# Fitting a minibinder to a cyclic nucleotide-binding protein

A tryptophan in a surface loop is the landmark of this site on a cyclic nucleotide-binding protein from Actinomycetes. A glycine and a proline flank it, and nearby strands present a phenylalanine and threonines.

Target sequence: MPGGDKRKLTSTLTGYATFADCSKDDVAALVDAGGPFTLPAGWPLVQEGIPADACFVLTEGTALVFHQREQIAELGPGDLIGEMALLGGGQRRATVTSSSRVAGLRVEYDALRTLLSQRSALADAFRAVYDAHSD

The starting design is a helical minibinder of 74 residues: MSEAERILAKYGGSAEFQKTASNVYDYHKKTIKSKELQKLALKNSLDEQGVIFKVSEEKIEGTFKDFEELLDRN

Predicted structure:
């Protein structure tokens, strides 16, 4: 991935509340571990009952959180998707489906687990999102 | 034109819905090994697309039943 795109993503993500307690170096490492993604509206990013293998950080667009057919939340730029399957095994879950074109950072779980084991501020940020979504 | 595309054209909906639903069908079939999980994922995806693209429940149900039959044949 071109270095300019990664630097732009790092700058963007560093500005989000999700990463407020993370250093710029922590966020840069997260970006390096993953890559940019885009998806059309109506795309399932995470599905209830289906194994997941990546987390997403939105920088553009919106996604809806469904439990079965009921919309229970809306996510936008700065929000994390897929952290529930990463951090919790049995507390699912909802489906998260794009409601517009979406873009951002995609990081596979294997790379993400390694990174979080090395960088406690990132681990704390992901855990905080997990706790907030678990209610 | 794939069989998934033919099914979507039969029931209608916007071009955006038909394209996305067709691509998601192919994605589920390619990435999910179990037919039971493929059907679950497809059902959920179509129901949510119905909300997002404002497709009637009748069209979603018909589309899902035809996709389910297509999965069973393959």

Each trial makes one mutation in the reference, the best binder so far. Every gain, loss or lack of change described here is a computed estimate, as is every structure, and none is measured.

## Trial 1: Thr20Tyr

What happens when a small threonine in the binder's second helix becomes tyrosine?

Result: The modelled interaction gets much weaker. Thr20 rests against target Gly42 and hydrogen-bonds to the backbone of target Ala41. The mutant cannot be placed reliably, perhaps because a ring does not fit so near the backbone.

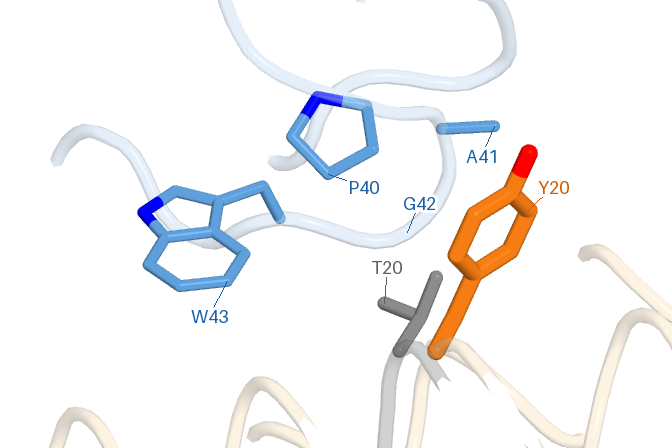
Thr20Tyr, with the old side chain in gray, the new in orange, and target residues including Ala41 and Gly42 in blue. These views use one predicted model apiece and draw its polar contacts as dashes; the text follows the consensus of the predictions, so the two can differ.

## Trial 2: Tyr27Phe

Further along that helix, does a tyrosine's hydroxyl matter?

Result: Without it, the modelled interaction is far weaker. Tyr27 lies against target Trp43, whereas Phe27 meets target Phe37, Leu39, Leu45 and Phe56 in a shifted pose. The hydroxyl may favor the original placement, though no hydrogen bond to the target accounts for this.

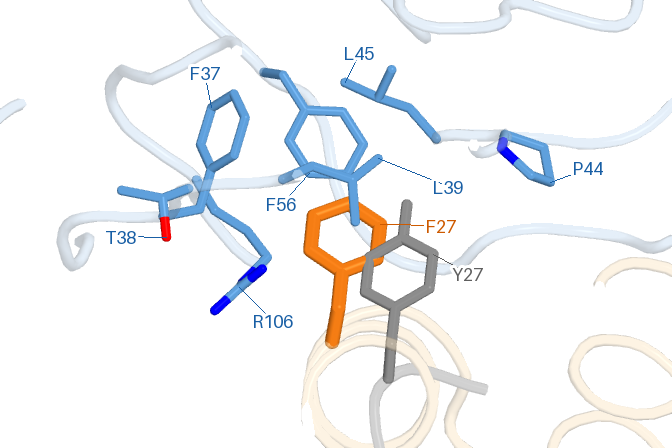
Tyr27Phe near target Phe37, Leu39, Leu45 and Phe56, with the old binder laid onto the new pose.

## Trial 3: Asp47Phe

How does the third helix respond to trading an acid for an aromatic ring?

Result: The modelled interaction gets stronger, and this design becomes the reference. Asp47 forms a salt bridge with target Arg69. Phe47 gives that up but still touches the arginine and reaches target Phe66, while binder Glu48 settles against target Thr97. A broad nonpolar face may suit this spot better than a charge.

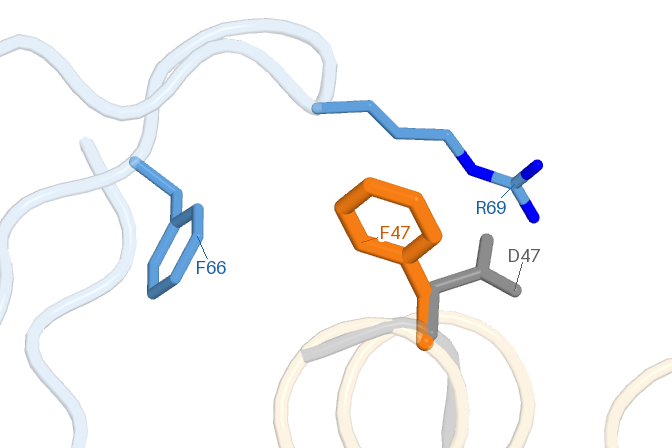
Asp47Phe with target Phe66 and Arg69.

## Trial 4: Ile52Leu

Are isoleucine and leucine interchangeable late in the third helix?

Result: Leucine weakens the modelled interaction. Ile52 spans target Thr97 and Ser99, but Leu52 keeps only Ser99, suggesting that the position of the branch matters. Binder Phe47 also parts from target Phe66.

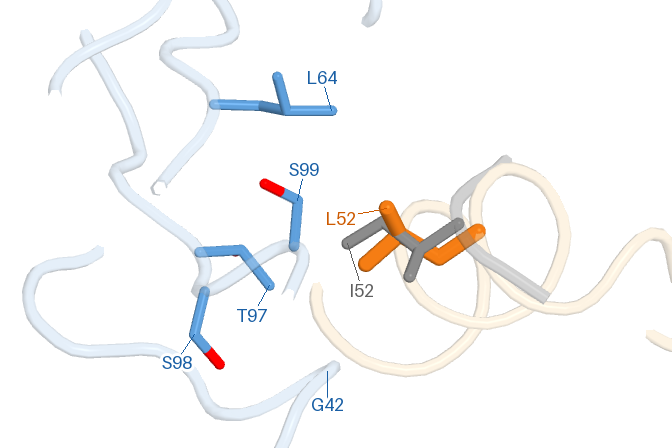
Ile52Leu with target Thr97 and Ser99.

## Trial 5: Ile52Thr

What about threonine, which branches where isoleucine does?

Result: The modelled interaction becomes much weaker. Thr52 also keeps target Ser99 and loses Thr97. Branching alone seems insufficient without isoleucine's length and nonpolar surface.

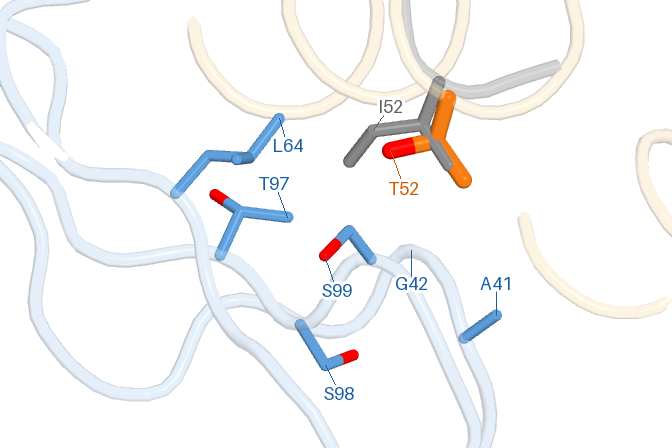
Ile52Thr with target Thr97 and Ser99.

## Trial 6: Gln49Gly

What follows from removing a side chain in the third helix?

Result: A large drop in the modelled interaction follows. Gln49 lies over target Gly42 and hydrogen-bonds to its backbone, while glycine makes no lasting contact. It may also loosen the helix.

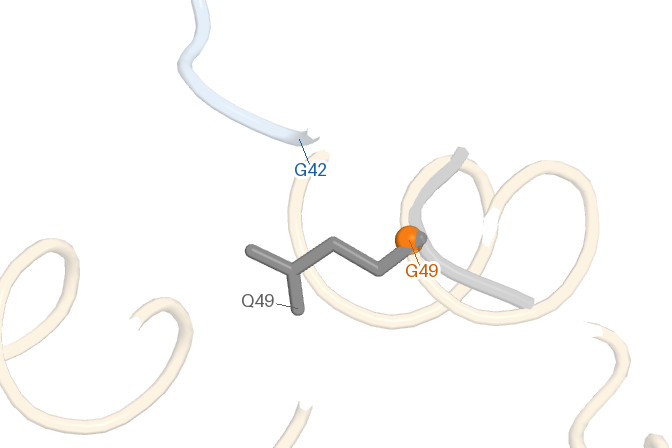
Gln49Gly with target Gly42.

## Trial 7: Glu48Gln

Does it matter whether the neighboring binder residue is charged?

Result: The modelled interaction is about the same, so the reference stands. Like Glu48, glutamine touches target Phe66, Thr95 and Thr97. It keeps the hydrogen bond to Thr97 and loses that to Thr95, while binder His28 gains one to target Gln47. The charge appears dispensable.

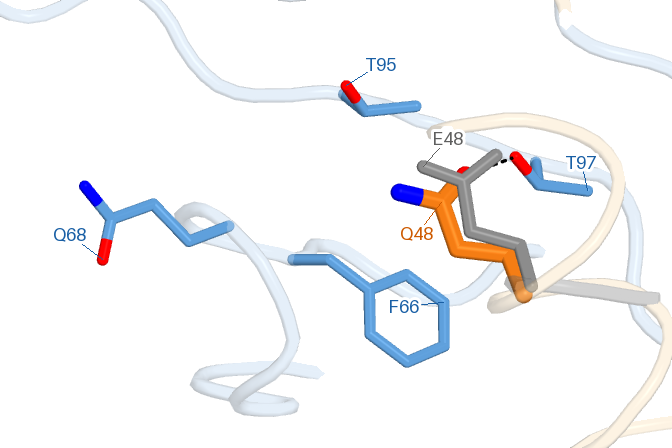
Glu48Gln with target Phe66, Thr95 and Thr97.

## Trial 8: Phe53Met

Can a flexible nonpolar chain stand in for a ring in the third helix?

Result: Methionine makes the modelled interaction far weaker. Phe53 covers target Ala41 and Gly42, but Met53 finds no stable contact. Such small residues leave the backbone exposed, which probably suits a flat ring.

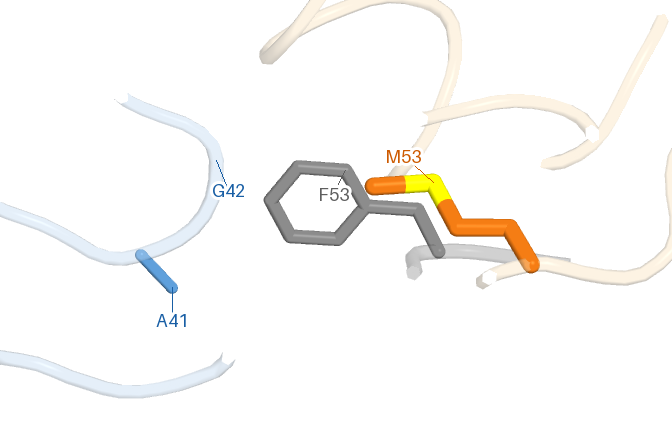
Phe53Met with target Ala41 and Gly42.

## Trial 9: Phe53Glu

How does an acid fare at the same position?

Result: Again the modelled interaction is much weaker, and no dependable pose emerges. This fits a need for the ring over target Ala41 and Gly42.

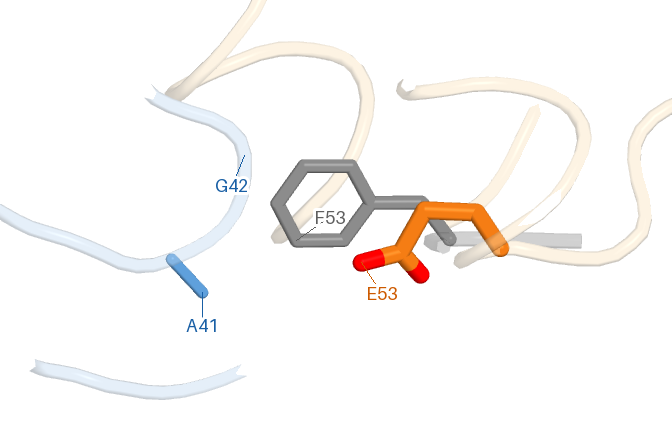
Phe53Glu with target Ala41 and Gly42.

## Trial 10: Asn23Val

What if an amide in the second helix becomes a nonpolar branch?

Result: The modelled interaction weakens. Both residues touch target Trp43, so the local contacts do not explain the decline. Elsewhere, binder Phe47 loses target Phe66.

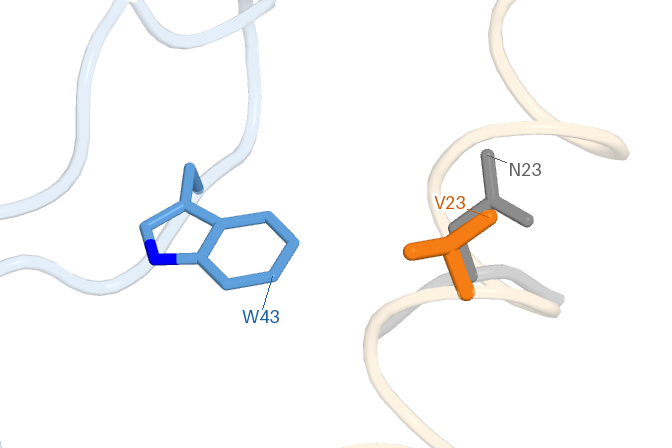
Asn23Val with target Trp43.

## Trial 11: Val51Tyr

What does a longer reach from the third helix do?

Result: It leaves the modelled interaction essentially unchanged, and valine stays. Val51 touches target Phe66, and Tyr51 adds target Leu64 and a hydrogen bond to target Gln71. Losses may offset these gains, since binder Phe47 and Glu48 no longer nestle against target Phe66 and Thr97, respectively.

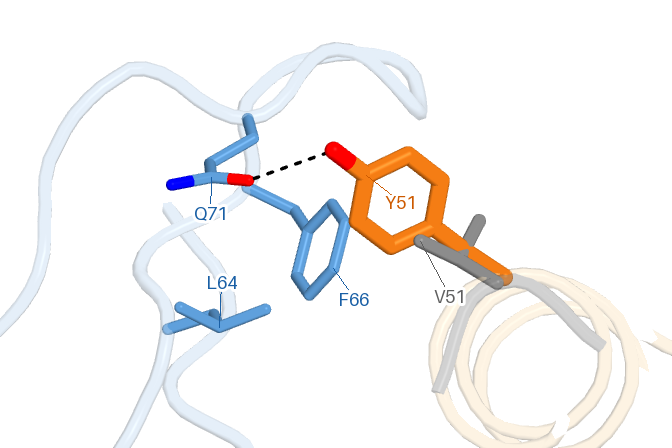
Val51Tyr with target Leu64, Phe66 and Gln71.

## Trial 12: Gln49Glu

Can an acid of nearly the same shape replace the binder's Gln49?

Result: The modelled interaction gets much weaker. Glu49 still touches target Gly42 but loses the backbone hydrogen bond. Glutamine can donate such a bond and charged glutamate cannot, so this trial and Gln49Gly both point to a need for a donor.

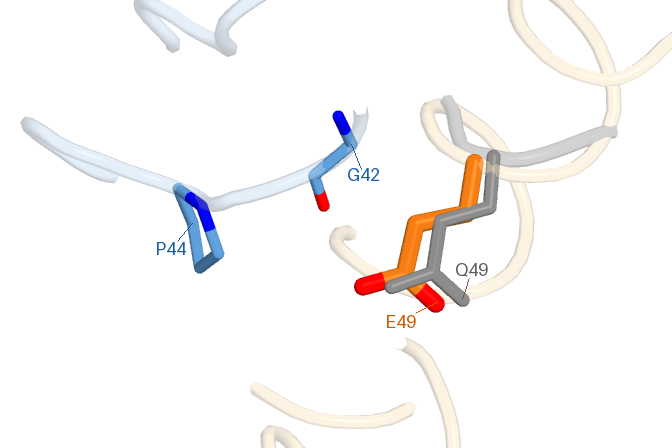
Gln49Glu with target Gly42 and Pro44.

## Trial 13: Glu48Ser

What happens when the binder's Glu48 shrinks to serine?

Result: The modelled interaction strengthens, and Glu48Ser joins Asp47Phe in the reference. Ser48 lets go of target Thr95 but keeps Phe66 and the hydrogen bond to Thr97. Binder Asn44 now meets Thr95 and hydrogen-bonds to the backbone of the target's own Glu48, and binder Ser45 meets target Pro44. The shorter side chain may let the helix sit closer.

Binder Phe47 loses target Phe66 here too, so that loss alone is unlikely to explain the earlier declines.

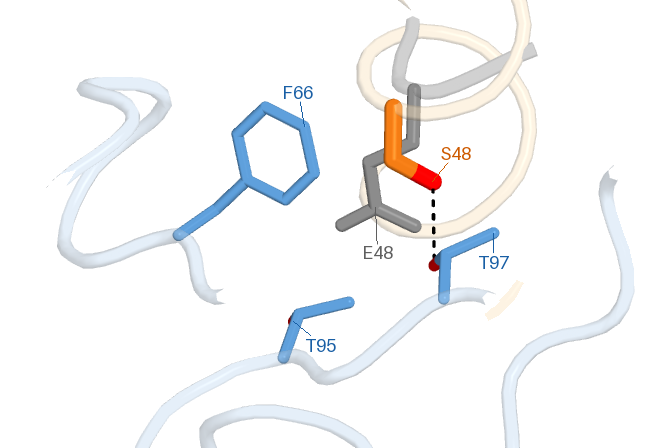
Glu48Ser with target Phe66, Thr95 and Thr97.

## Trial 14: Asn23Lys

How does a long, positive side chain do at binder position 23?

Result: The modelled interaction holds steady, and asparagine is retained. Lysine lies against target Trp43 as asparagine does. Valine's poorer showing may therefore reflect its branching or its lack of a polar end.

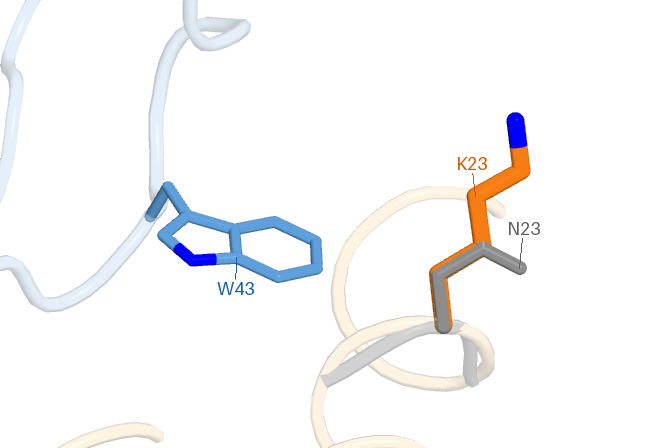
Asn23Lys with target Trp43.

## Trial 15: Ile52Tyr

Does an aromatic ring suit binder position 52?

Result: The modelled interaction is far weaker. Tyr52 keeps target Ser99 but exchanges Thr97 for Ala41, which binder Phe53 loses, suggesting crowding. Every replacement tried for Ile52 gives up target Thr97.

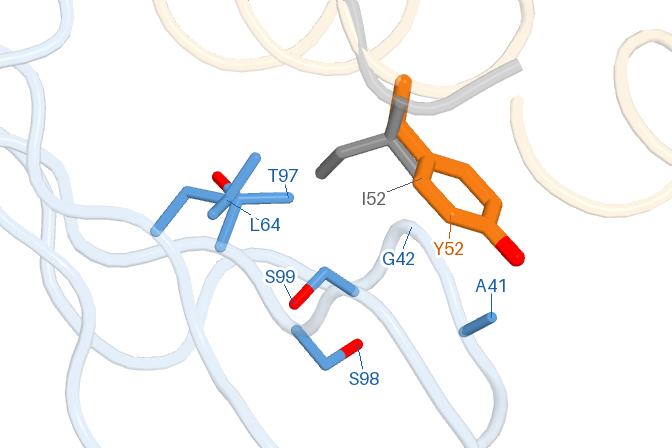
Ile52Tyr with target Ala41, Thr97 and Ser99.

## Trial 16: Val24Phe

What comes of enlarging a valine in the second helix?

Result: The modelled interaction gets weaker. Phe24 keeps valine's contacts with target Trp43 and Pro44 and adds Gln47. Despite some gains elsewhere, binder Asn23, Asn44 and Ser45 lose target Trp43, Thr95 and Pro44, respectively. The ring may displace these residues.

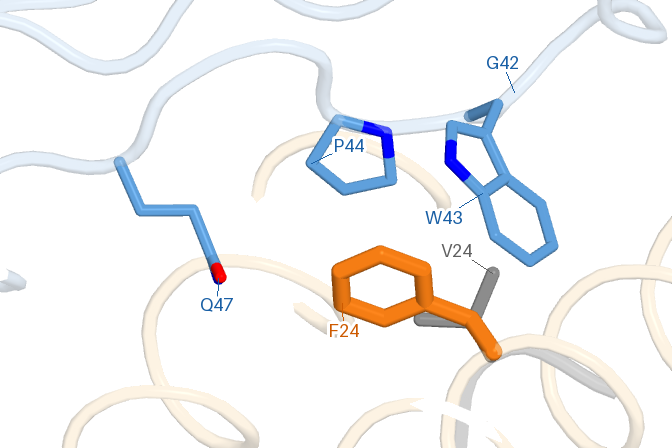
Val24Phe with target Trp43, Pro44 and Gln47.

## Trial 17: Glu57Val

What is the effect of removing a charge from the fourth helix?

Result: The modelled interaction hardly changes, and the mutation is not kept. Glu57 forms a salt bridge with target Arg69, which valine only grazes. Binder Lys43 also ceases to lie near that arginine, so reduced repulsion may compensate.

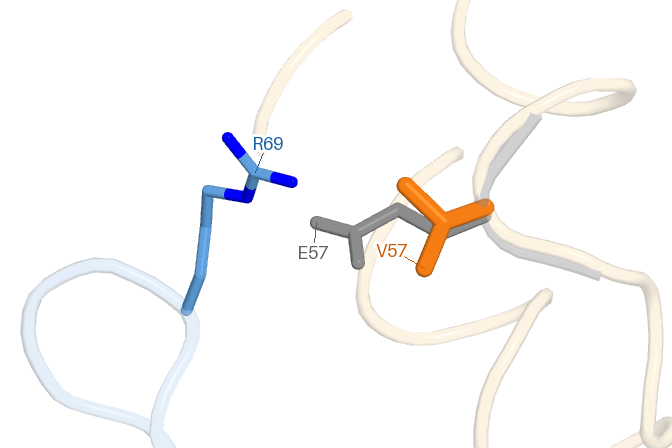
Glu57Val with target Arg69.

## Trial 18: Ser45Glu

How does the third helix take a glutamate in place of serine?

Result: Glutamate leaves the modelled interaction weaker. Ser45 sits against target Pro44, while Glu45 merely brushes Pro44 and Gln47, and binder Asn44 loses target Thr95. New contacts from binder His28 and Phe47 apparently do not make up for this.

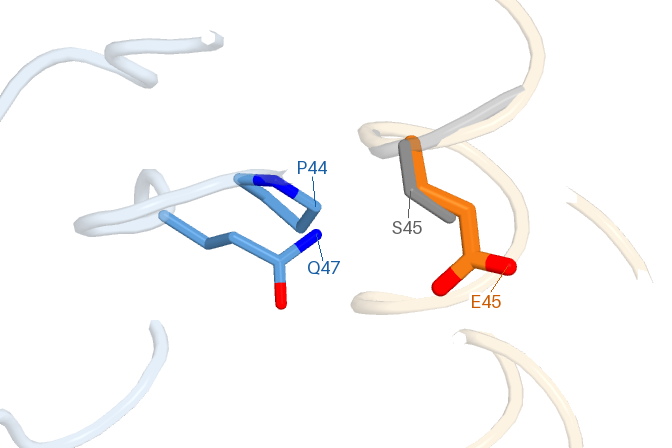
Ser45Glu with target Pro44 and Gln47.

## The resulting design

The best design carries Asp47Phe and Glu48Ser, and its modelled interaction is much stronger than that of the starting design.

Final sequence: MSEAERILAKYGGSAEFQKTASNVYDYHKKTIKSKELQKLALKNSLFSQGVIFKVSEEKIEGTFKDFEELLDRN

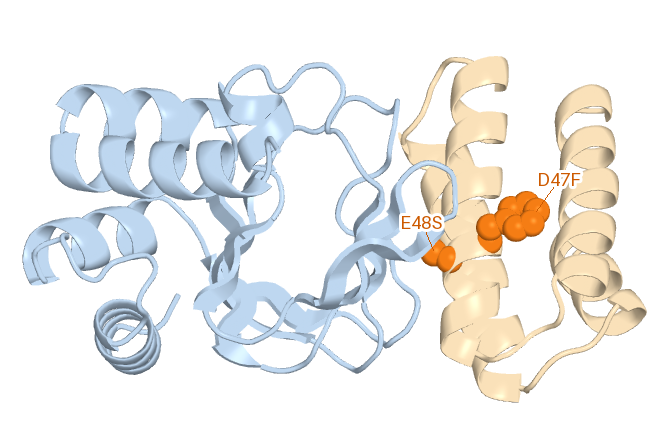
The final complex, with the target pale blue, the binder pale orange, and the Asp47Phe and Glu48Ser side chains as orange spheres.

## What this target wants from a binder

The predictions favor a close fit around the target loop from Ala41 to Pro44. On the binder, this means a small Thr20, a compact Val24, Tyr27 with its hydroxyl, the hydrogen-bonding amide of Gln49 and the flat ring of Phe53. Position 23 accepts asparagine or lysine better than valine.

Across the target's strands, they favor binder Ile52 against Thr97 and Ser99, and a short serine at binder position 48 that hydrogen-bonds to Thr97. Beside target Arg69, phenylalanine is preferred to aspartate at binder position 47, and the salt bridge from binder Glu57 appears optional.

The changes to avoid are large rings at binder positions 20, 24 and 52, and glutamate at 45, 49 and 53. Even conservative swaps at 27, 49, 52 and 53 weaken predicted binding, and a larger side chain that touches more of the target does not necessarily strengthen it.